# Mutations in a minibinder against a DUF1877 domain-containing protein

The target is a DUF1877 domain-containing protein from Paenibacillaceae.

Target sequence: MAMRGYYFAMDDNLVQQIAAGDIALKSLKIDDYPGLDIDRSWEAIHYLLCGDISDGEPPLGYVVPLTSDKGIDFGSFGAFSLRAEQVAEALQAMSELDEAQLRLRYDFPAMVKDEVYPLVPDTISDEDEDEFFAYLLQNFNEIRRFYSQTLAEGKGLIFYIF

Starting binder sequence: MTEAEREEEYTRDINDLLAAADAAADEPDPDEALRRVRERFERVKAKMEASPDYNPDMIETIRYVKQRIRLKARYIARKQAAAQ

A model of the two together, with the target as the first chain:
């Protein structure tokens, strides 16, 4: 069993209408939209970029958007929206971070201690540290690519956990 | 009780617990509802750990439920903060 993070891309105007409550997200067939599944990596990537499990400062906080706002009524944990402008800001911030800089931010002992999803104390080995970083890096690169494609099409994003 | 009957029982216990966790945000006192969910989780976890059938799939299930309860607690806290 897993809690997975999922993005899907929509016309920026549609994202605005959903965020405003003019269109119910649950009335749409989200599988019809370009999407990205980042598996269980969503909380750990937010932590890696922002130092907290949620409410990270923009623009890096937009990479895995987990805000205090009530957002959109969807799924078990709500959904979060980004307008095309916010996607552009996040993409620029991601483009400034290479693997070496991400590794400098990476504090696996802190993540284990803080029980950052999907990590659980007492089941983690030293070998898991490098494997988990590679896992986060792979998903970070997929996010960057997806944001680039989304921005090139002038779209916004919806993100949710399922 | 047979192995199959024990598996059915803990599956039921887990599903009931997850349903209670999902409902907690809509309770009149979500913090109290969540406290009850956490207490129930500890009892279900102890029962599974004591089972003669305890196995890696059950360990993964306990980890999943623990993390889902934590995420639900954070969601409830976000909703309460936004209402302030």
């Amino acid at each position: 069993m897993a809690m997975r993070g999922y993005y899907f891309a929509m016309d920026d105007n549609l994202v605005q209408q959903i965020a405003a409550g003019d269109i119910a997200l649950k009335s749409l067939k989200i599988d019809d939209y370009p999407g990205l599944d980042i598996d269980r990596s969503w909380e750990a990537i937010h932590y890696l970029l922002c130092g907290d499990i949620s409410d990270g400062e923009p623009p890096l906080g937009y990479v895995v958007p987990l805000t205090s706002d009530k957002g959109i009524d969807f799924g078990s944990f709500g959904a979060f929206s980004l307008r095309a402008e916010q996607v552009a800001e996040a993409l620029q911030a991601m483009s400034e971070l290479d693997e070496a800089q991400l590794r400098l931010r990476y504090d696996f002992p802190a993540m284990v201690k803080d029980e950052v999803y999907p990590l659980v104390p007492d089941t983690i080995s030293d070998e898991d540290e490098d494997e988990f970083f590679a896992y986060l890096l792979q998903n970070f690169n997929e996010i960057r690519r997806f944001y680039s494609q989304t921005l090139a099409e002038g779209k916004g994003l919806i993100f949710y956990i399922f | 009780m047979t192995e199959a009957e024990r598996e059915e029982e803990y599956t039921r216990d887990i599903n009931d617990l997850l349903a209670a966790a999902d409902a907690a945000a809509d309770e009149p006192d979500p913090d109290e509802a969540l406290r009850r969910v956490r207490e129930r989780f500890e009892r279900v976890k102890a029962k599974m750990e004591a089972s003669p059938d305890y196995n890696p799939d059950m360990i993964e299930t306990i980890r999943y439920v623990k993390q889902r309860i934590r995420l639900k607690a954070r969601y409830i806290a976000r909703k309460q903060a936004a209402a302030q």

Every structure and every effect on binding described here is predicted by computation, and none is measured.

## Y to D at position 64

In the starting design, our first reference, Y64 on the binder's third helix rests against target M1, A2 and M3. What happens when a small acid replaces this ring?

Result: The variant ranks better and becomes the reference. D64 still touches target M1 and forms a hydrogen bond to target Y117, which may outweigh the lost packing. Other contacts shift too, with binder L18 reaching target M1.

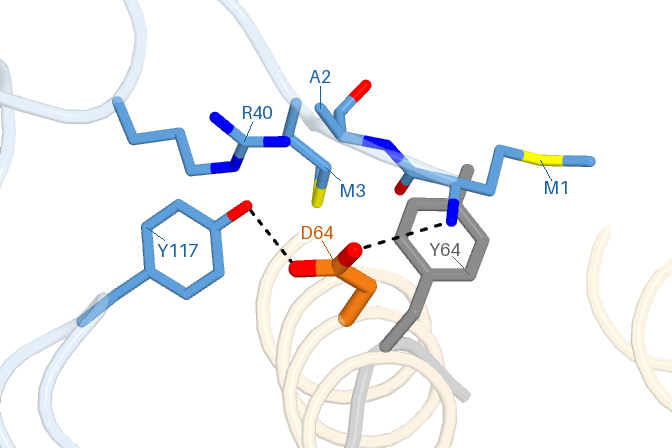
Y to D at position 64, with the old side chain in gray, the new one in orange and target M1, A2, M3, R40 and Y117 in blue. Only one of the repeated predictions is pictured each time, with dashes for its possible hydrogen bonds; only those that persist from model to model count as bonds in the text.

## Q to Y at position 67

A turn along the helix, binder Q67 touches target M3, W42 and Y117 and hydrogen bonds to target E43. How does tyrosine compare?

Result: It ranks about the same, so the reference keeps Q67. Y67 lies against target E115, Y117 and P118 and hydrogen bonds to the backbone of E115 and L119. These gains may only offset the losses, which include binder D64's bond to target Y117.

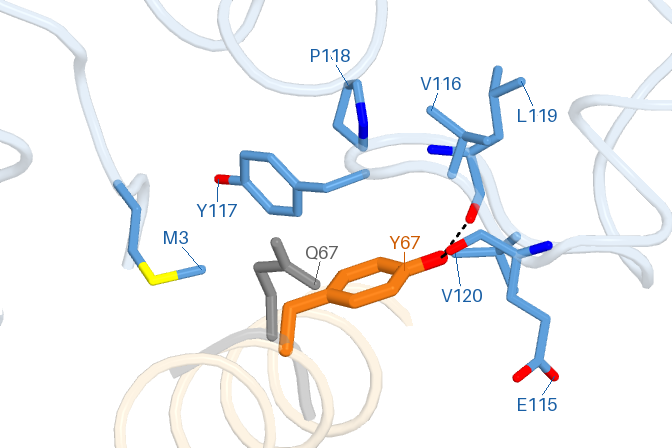
Q to Y at position 67, beside target M3, E115, Y117, P118 and L119.

## R to Y at position 68

Binder R68 lies against target M3 and F77. What does exchanging its charged chain for an aromatic ring do?

Result: This variant ranks far better, and the mutation is carried forward. Y68 keeps both contacts and adds target M1, while binder K72 settles against target S76. Methionine and phenylalanine make a nonpolar surface, which probably suits a broad ring more than a flexible cation.

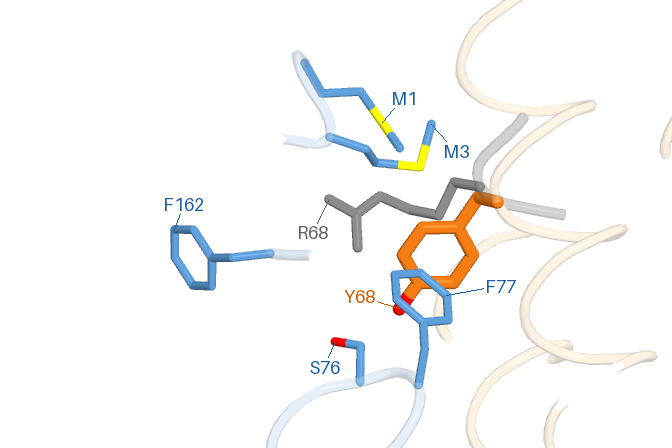
R to Y at position 68, with target M1, M3, S76 and F77.

## R to Q at position 74

Farther along the helix, binder R74 forms a salt bridge with target E43 and touches target S54. How does a neutral amide fare?

Result: The ranking hardly moves, and R74 stays. Q74 only grazes target I53 and S54. The lost salt bridge apparently adds little, perhaps because water competes for both charges.

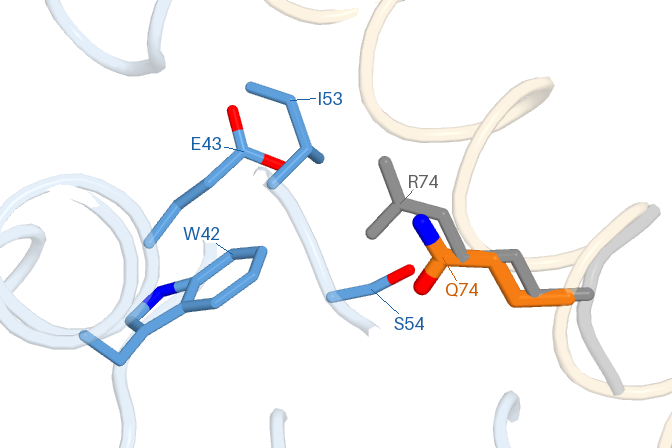
R to Q at position 74, near target E43, I53 and S54.

## L to R at position 71

Binder L71 sits among target W42, F77 and I161. What follows if it becomes arginine?

Result: The variant ranks far worse and is set aside. R71 still touches target W42 and F77, and it gains a salt bridge to target E43 and a hydrogen bond to the backbone of target I53. However, binder Q67 loses its contacts with target M3, W42 and E43. Placing a long, charged chain among nonpolar groups and disturbing its neighbor probably costs more than the new bonds return.

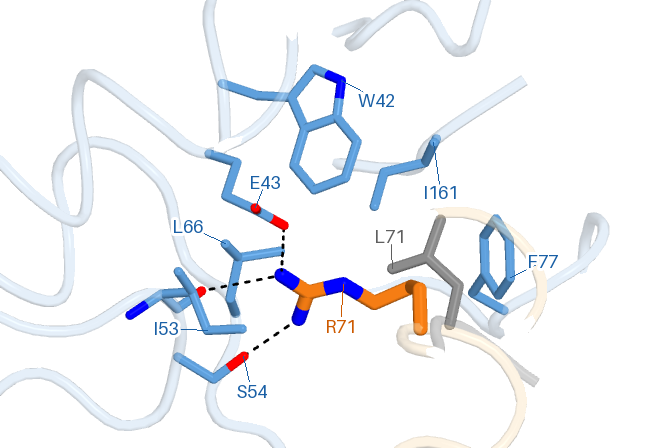
L to R at position 71, among target W42, E43, I53, F77 and I161.

## Q to M at position 67

Binder Q67 still touches target M3, W42 and Y117 and hydrogen bonds to target E43. What is the effect of a nonpolar chain of similar length?

Result: The two rank about level, so Q67 remains. M67 meets the same nonpolar partners without the hydrogen bond, suggesting that this bond is dispensable.

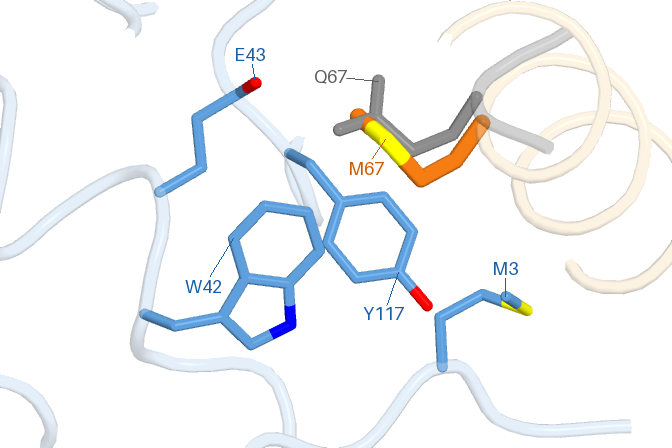
Q to M at position 67, with target M3, W42, E43 and Y117.

## R to L at position 63

Binder R63 lies along a target loop at Y117, P118 and V120, hydrogen bonds to the P118 backbone and sits near the like charge of target R40. How does leucine do here?

Result: There is no real change in rank, and the reference stands. L63 touches only target Y117 and P118, while binder E60 and D64 form salt bridges with target R40. More favorable electrostatics may balance the reduced contact with the loop.

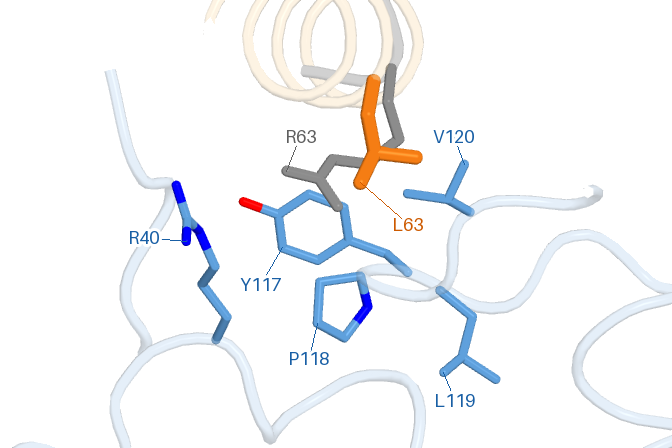
R to L at position 63, beside target R40, Y117, P118 and V120.

## R to K at position 63

With binder R63 still on target Y117, P118 and V120, does it matter which basic residue occupies the position?

Result: Lysine ranks worse and is not kept. K63 reproduces arginine's contacts, including the backbone hydrogen bond and the closeness to target R40, and binder E60 gains a salt bridge to that same residue. The contacts do not explain the drop.

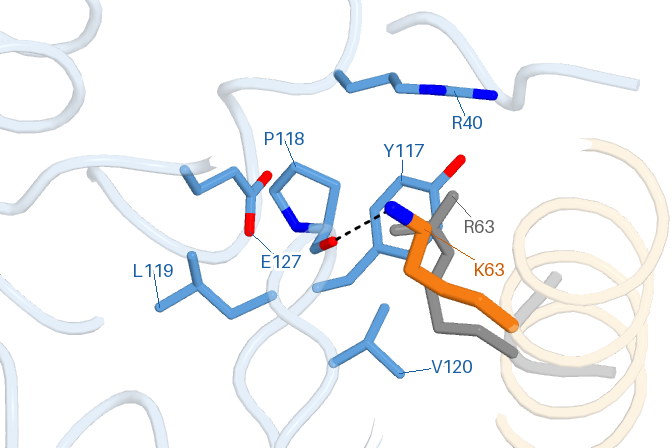
R to K at position 63, near target R40, Y117, P118 and V120.

## R to F at position 63

Phenylalanine has neither the charge of binder R63 nor a group to make its hydrogen bond with target P118. Where does it rank?

Result: It ranks better, giving a new reference. F63 spreads over target E115, Y117, P118, L119, V120 and P121, and binder E60 pairs with target R40 and touches target V120. Broad coverage of the loop without charge repulsion likely explains the gain, even though binder D64 loses its hydrogen bond to target Y117.

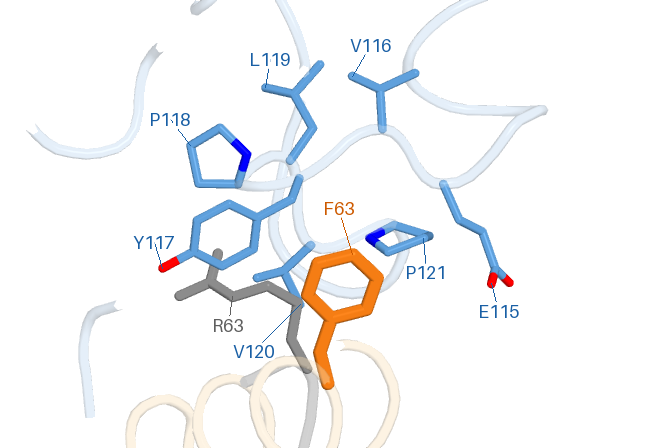
R to F at position 63, with target residues E115 through P121.

## R to M at position 78

Toward the end of the third helix, binder R78 touches target F80 and hydrogen bonds to the backbone of target F77. What does methionine change?

Result: The rank is essentially unchanged, and R78 is retained. M78 keeps the contact with target F80 and gives up the hydrogen bond, which seems to contribute little.

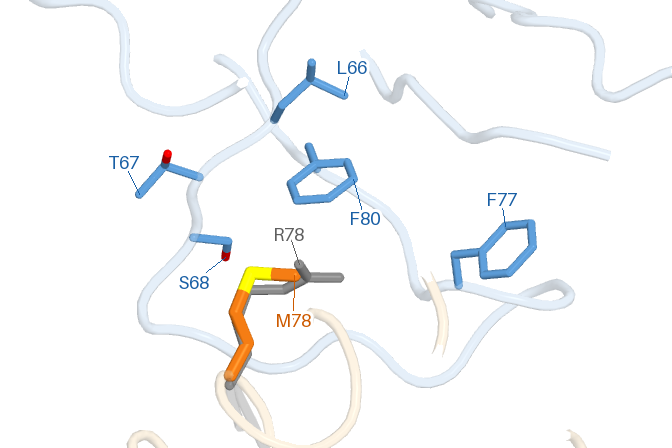
R to M at position 78, near target S68, F77 and F80.

## Y to F at position 68

Binder Y68 now contacts target M1, M3, S76 and F77. What happens without its hydroxyl group?

Result: The variant ranks alongside the reference, which keeps Y68. F68 touches the same residues, and binder D22 gains a hydrogen bond to target S76. The advantage over arginine therefore appears to come from the ring.

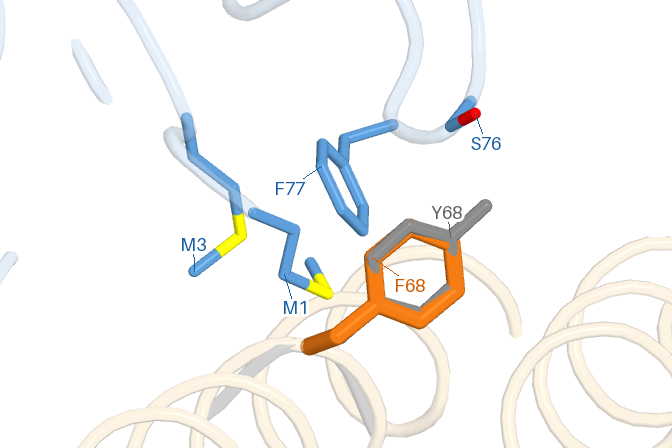
Y to F at position 68, with target M1, M3, S76 and F77.

## D to Y at position 64

In the present reference, binder D64 touches only target M1. How does restoring the original tyrosine turn out?

Result: It ranks about the same, and D64 stays. Y64 regains target A2 and M3, while binder L18 and Y68 lose contact with target M1. Aspartate's earlier advantage seems to depend on its surroundings, possibly on the hydrogen bond to target Y117 that this reference lacks.

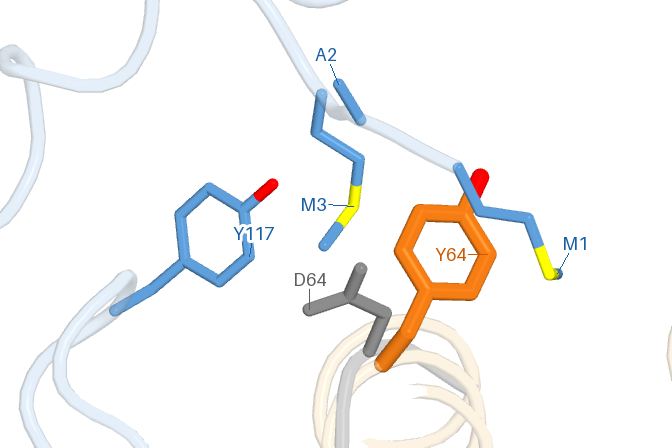
D to Y at position 64, beside target M1, A2, M3 and Y117.

## F to M at position 63

Binder F63 covers target E115 and the stretch from Y117 to P121. How does a flexible nonpolar chain compare with the ring?

Result: Methionine ranks far worse, so F63 remains. M63 reaches only target Y117, P118 and V120, and new polar bonds from binder D64 to target R40 and Y117 do not make up the difference. The loop likely favors a wide, flat surface over nonpolar character alone.

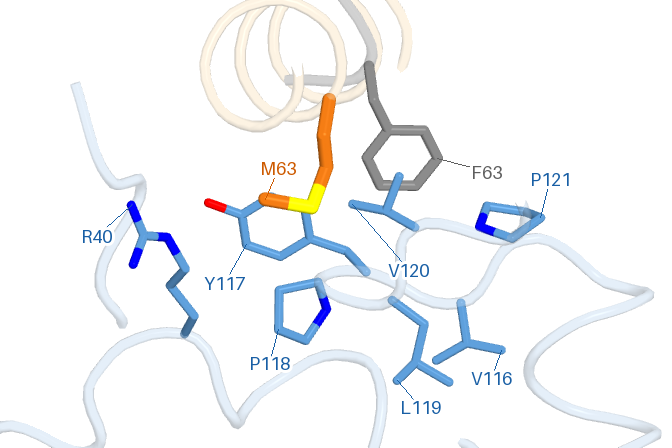
F to M at position 63, with target R40, Y117, P118, V120 and P121.

## I to S at position 59

Early in the third helix, binder I59 leans on target T123. What does a small polar residue do here?

Result: The ranking holds steady, and the mutation is not adopted. S59 hydrogen bonds to target D122 instead, plausibly an even trade at the edge of the site.

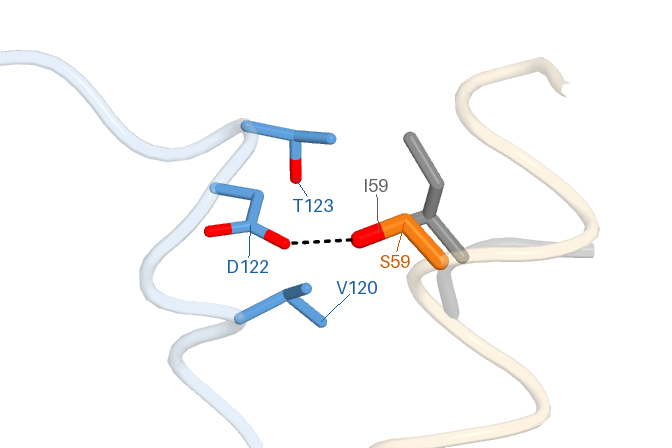
I to S at position 59, near target V120, D122 and T123.

## I to V at position 59

What if binder I59, still against target T123, is shortened by one carbon?

Result: Valine ranks level with isoleucine, leaving the reference as it is. V59 preserves the contact with target T123, so the extra carbon appears unnecessary.

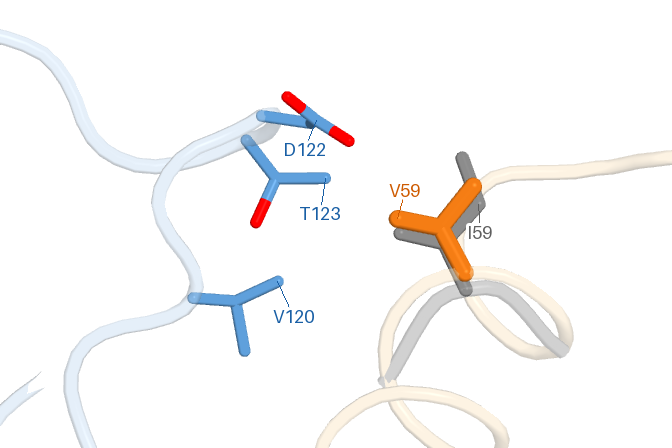
I to V at position 59, beside target V120, D122 and T123.

## E to L at position 60

Binder E60 forms a salt bridge with target R40 and touches target V120. How does the design respond to leucine?

Result: It ranks worse, and E60 is kept. L60 maintains the contact with target V120 but cannot pair with R40, and binder F63 slips away from target Y117. The missing salt bridge is a likely cause, although the shift at the ring may contribute.

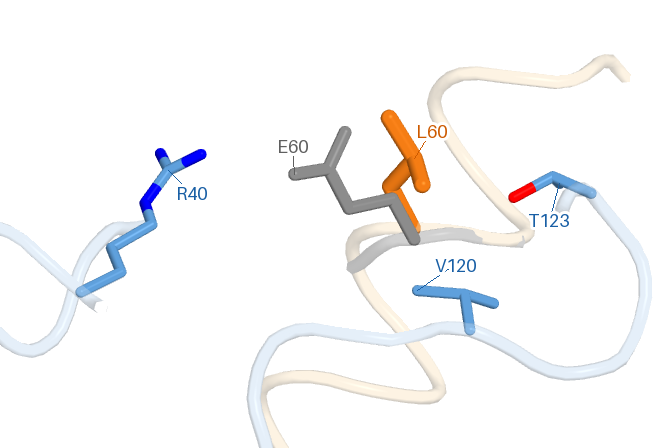
E to L at position 60, with target R40, V120 and T123.

## F to E at position 63

Binder F63 spans the target loop between E115 and P121. What comes of putting an acid there?

Result: This variant ranks far worse than the reference and is dropped. E63 keeps packing only with target V120 and brings its negative charge near target E115. Lost coverage and repulsion probably both count against it.

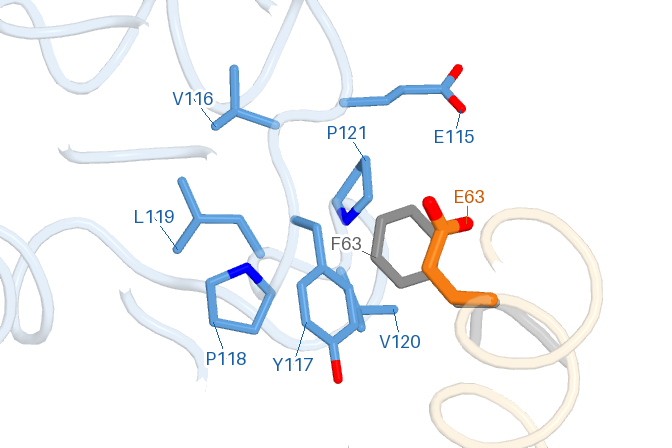
F to E at position 63, with target residues E115 through P121.

## L to H at position 71

Binder L71 now nestles against target M3, W42 and F77. How does a compact polar ring fare in its place?

Result: Histidine ranks about equal to leucine, which stays. H71 touches target W42 and F77 and hydrogen bonds to target E43. Unlike arginine, it is short and can remain uncharged, which may be why the site tolerates it.

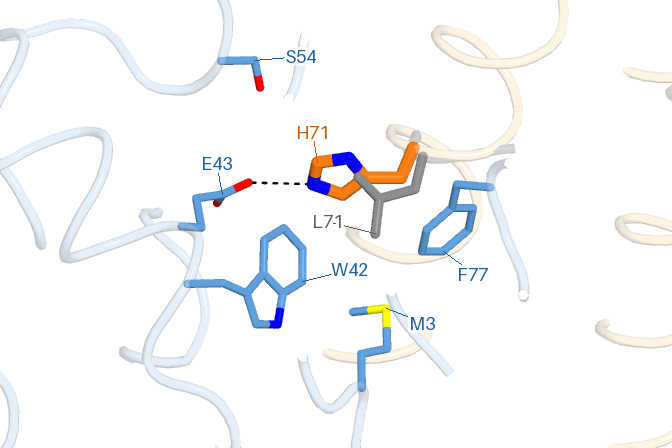
L to H at position 71, among target M3, W42, E43 and F77.

## The final design and what the target favors

The best design overall carries Y to D at position 64, R to Y at position 68 and R to F at position 63. It ranks far better than the start, and its interface is predicted with confidence.

Final binder sequence: MTEAEREEEYTRDINDLLAAADAAADEPDPDEALRRVRERFERVKAKMEASPDYNPDMIETIFDVKQYIRLKARYIARKQAAAQ

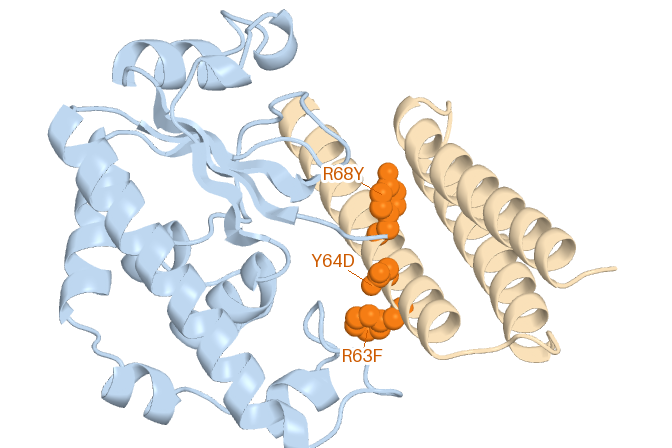
The whole final complex, with the target in pale blue, the binder in pale orange and the side chains that differ from the start as orange spheres.

The predictions favor a binder whose third helix presents aromatic rings at positions 63 and 68. At 63, phenylalanine covers the target loop from E115 to P121 and outranks arginine, lysine, leucine, methionine and glutamate. At 68, either tyrosine or phenylalanine suits the nonpolar patch of target M1, M3 and F77. In support, the predictions favor leucine or histidine at binder position 71, against target W42 and F77, and glutamate at 60, opposite target R40.

Binder positions 59, 67, 74 and 78 tolerate the mutations tried, and 64 accepts aspartate or tyrosine once both rings are present. For predicted binding, the things to avoid are arginine at 68 or 71, losing the ring at 63 and trading the acid at 60 for leucine.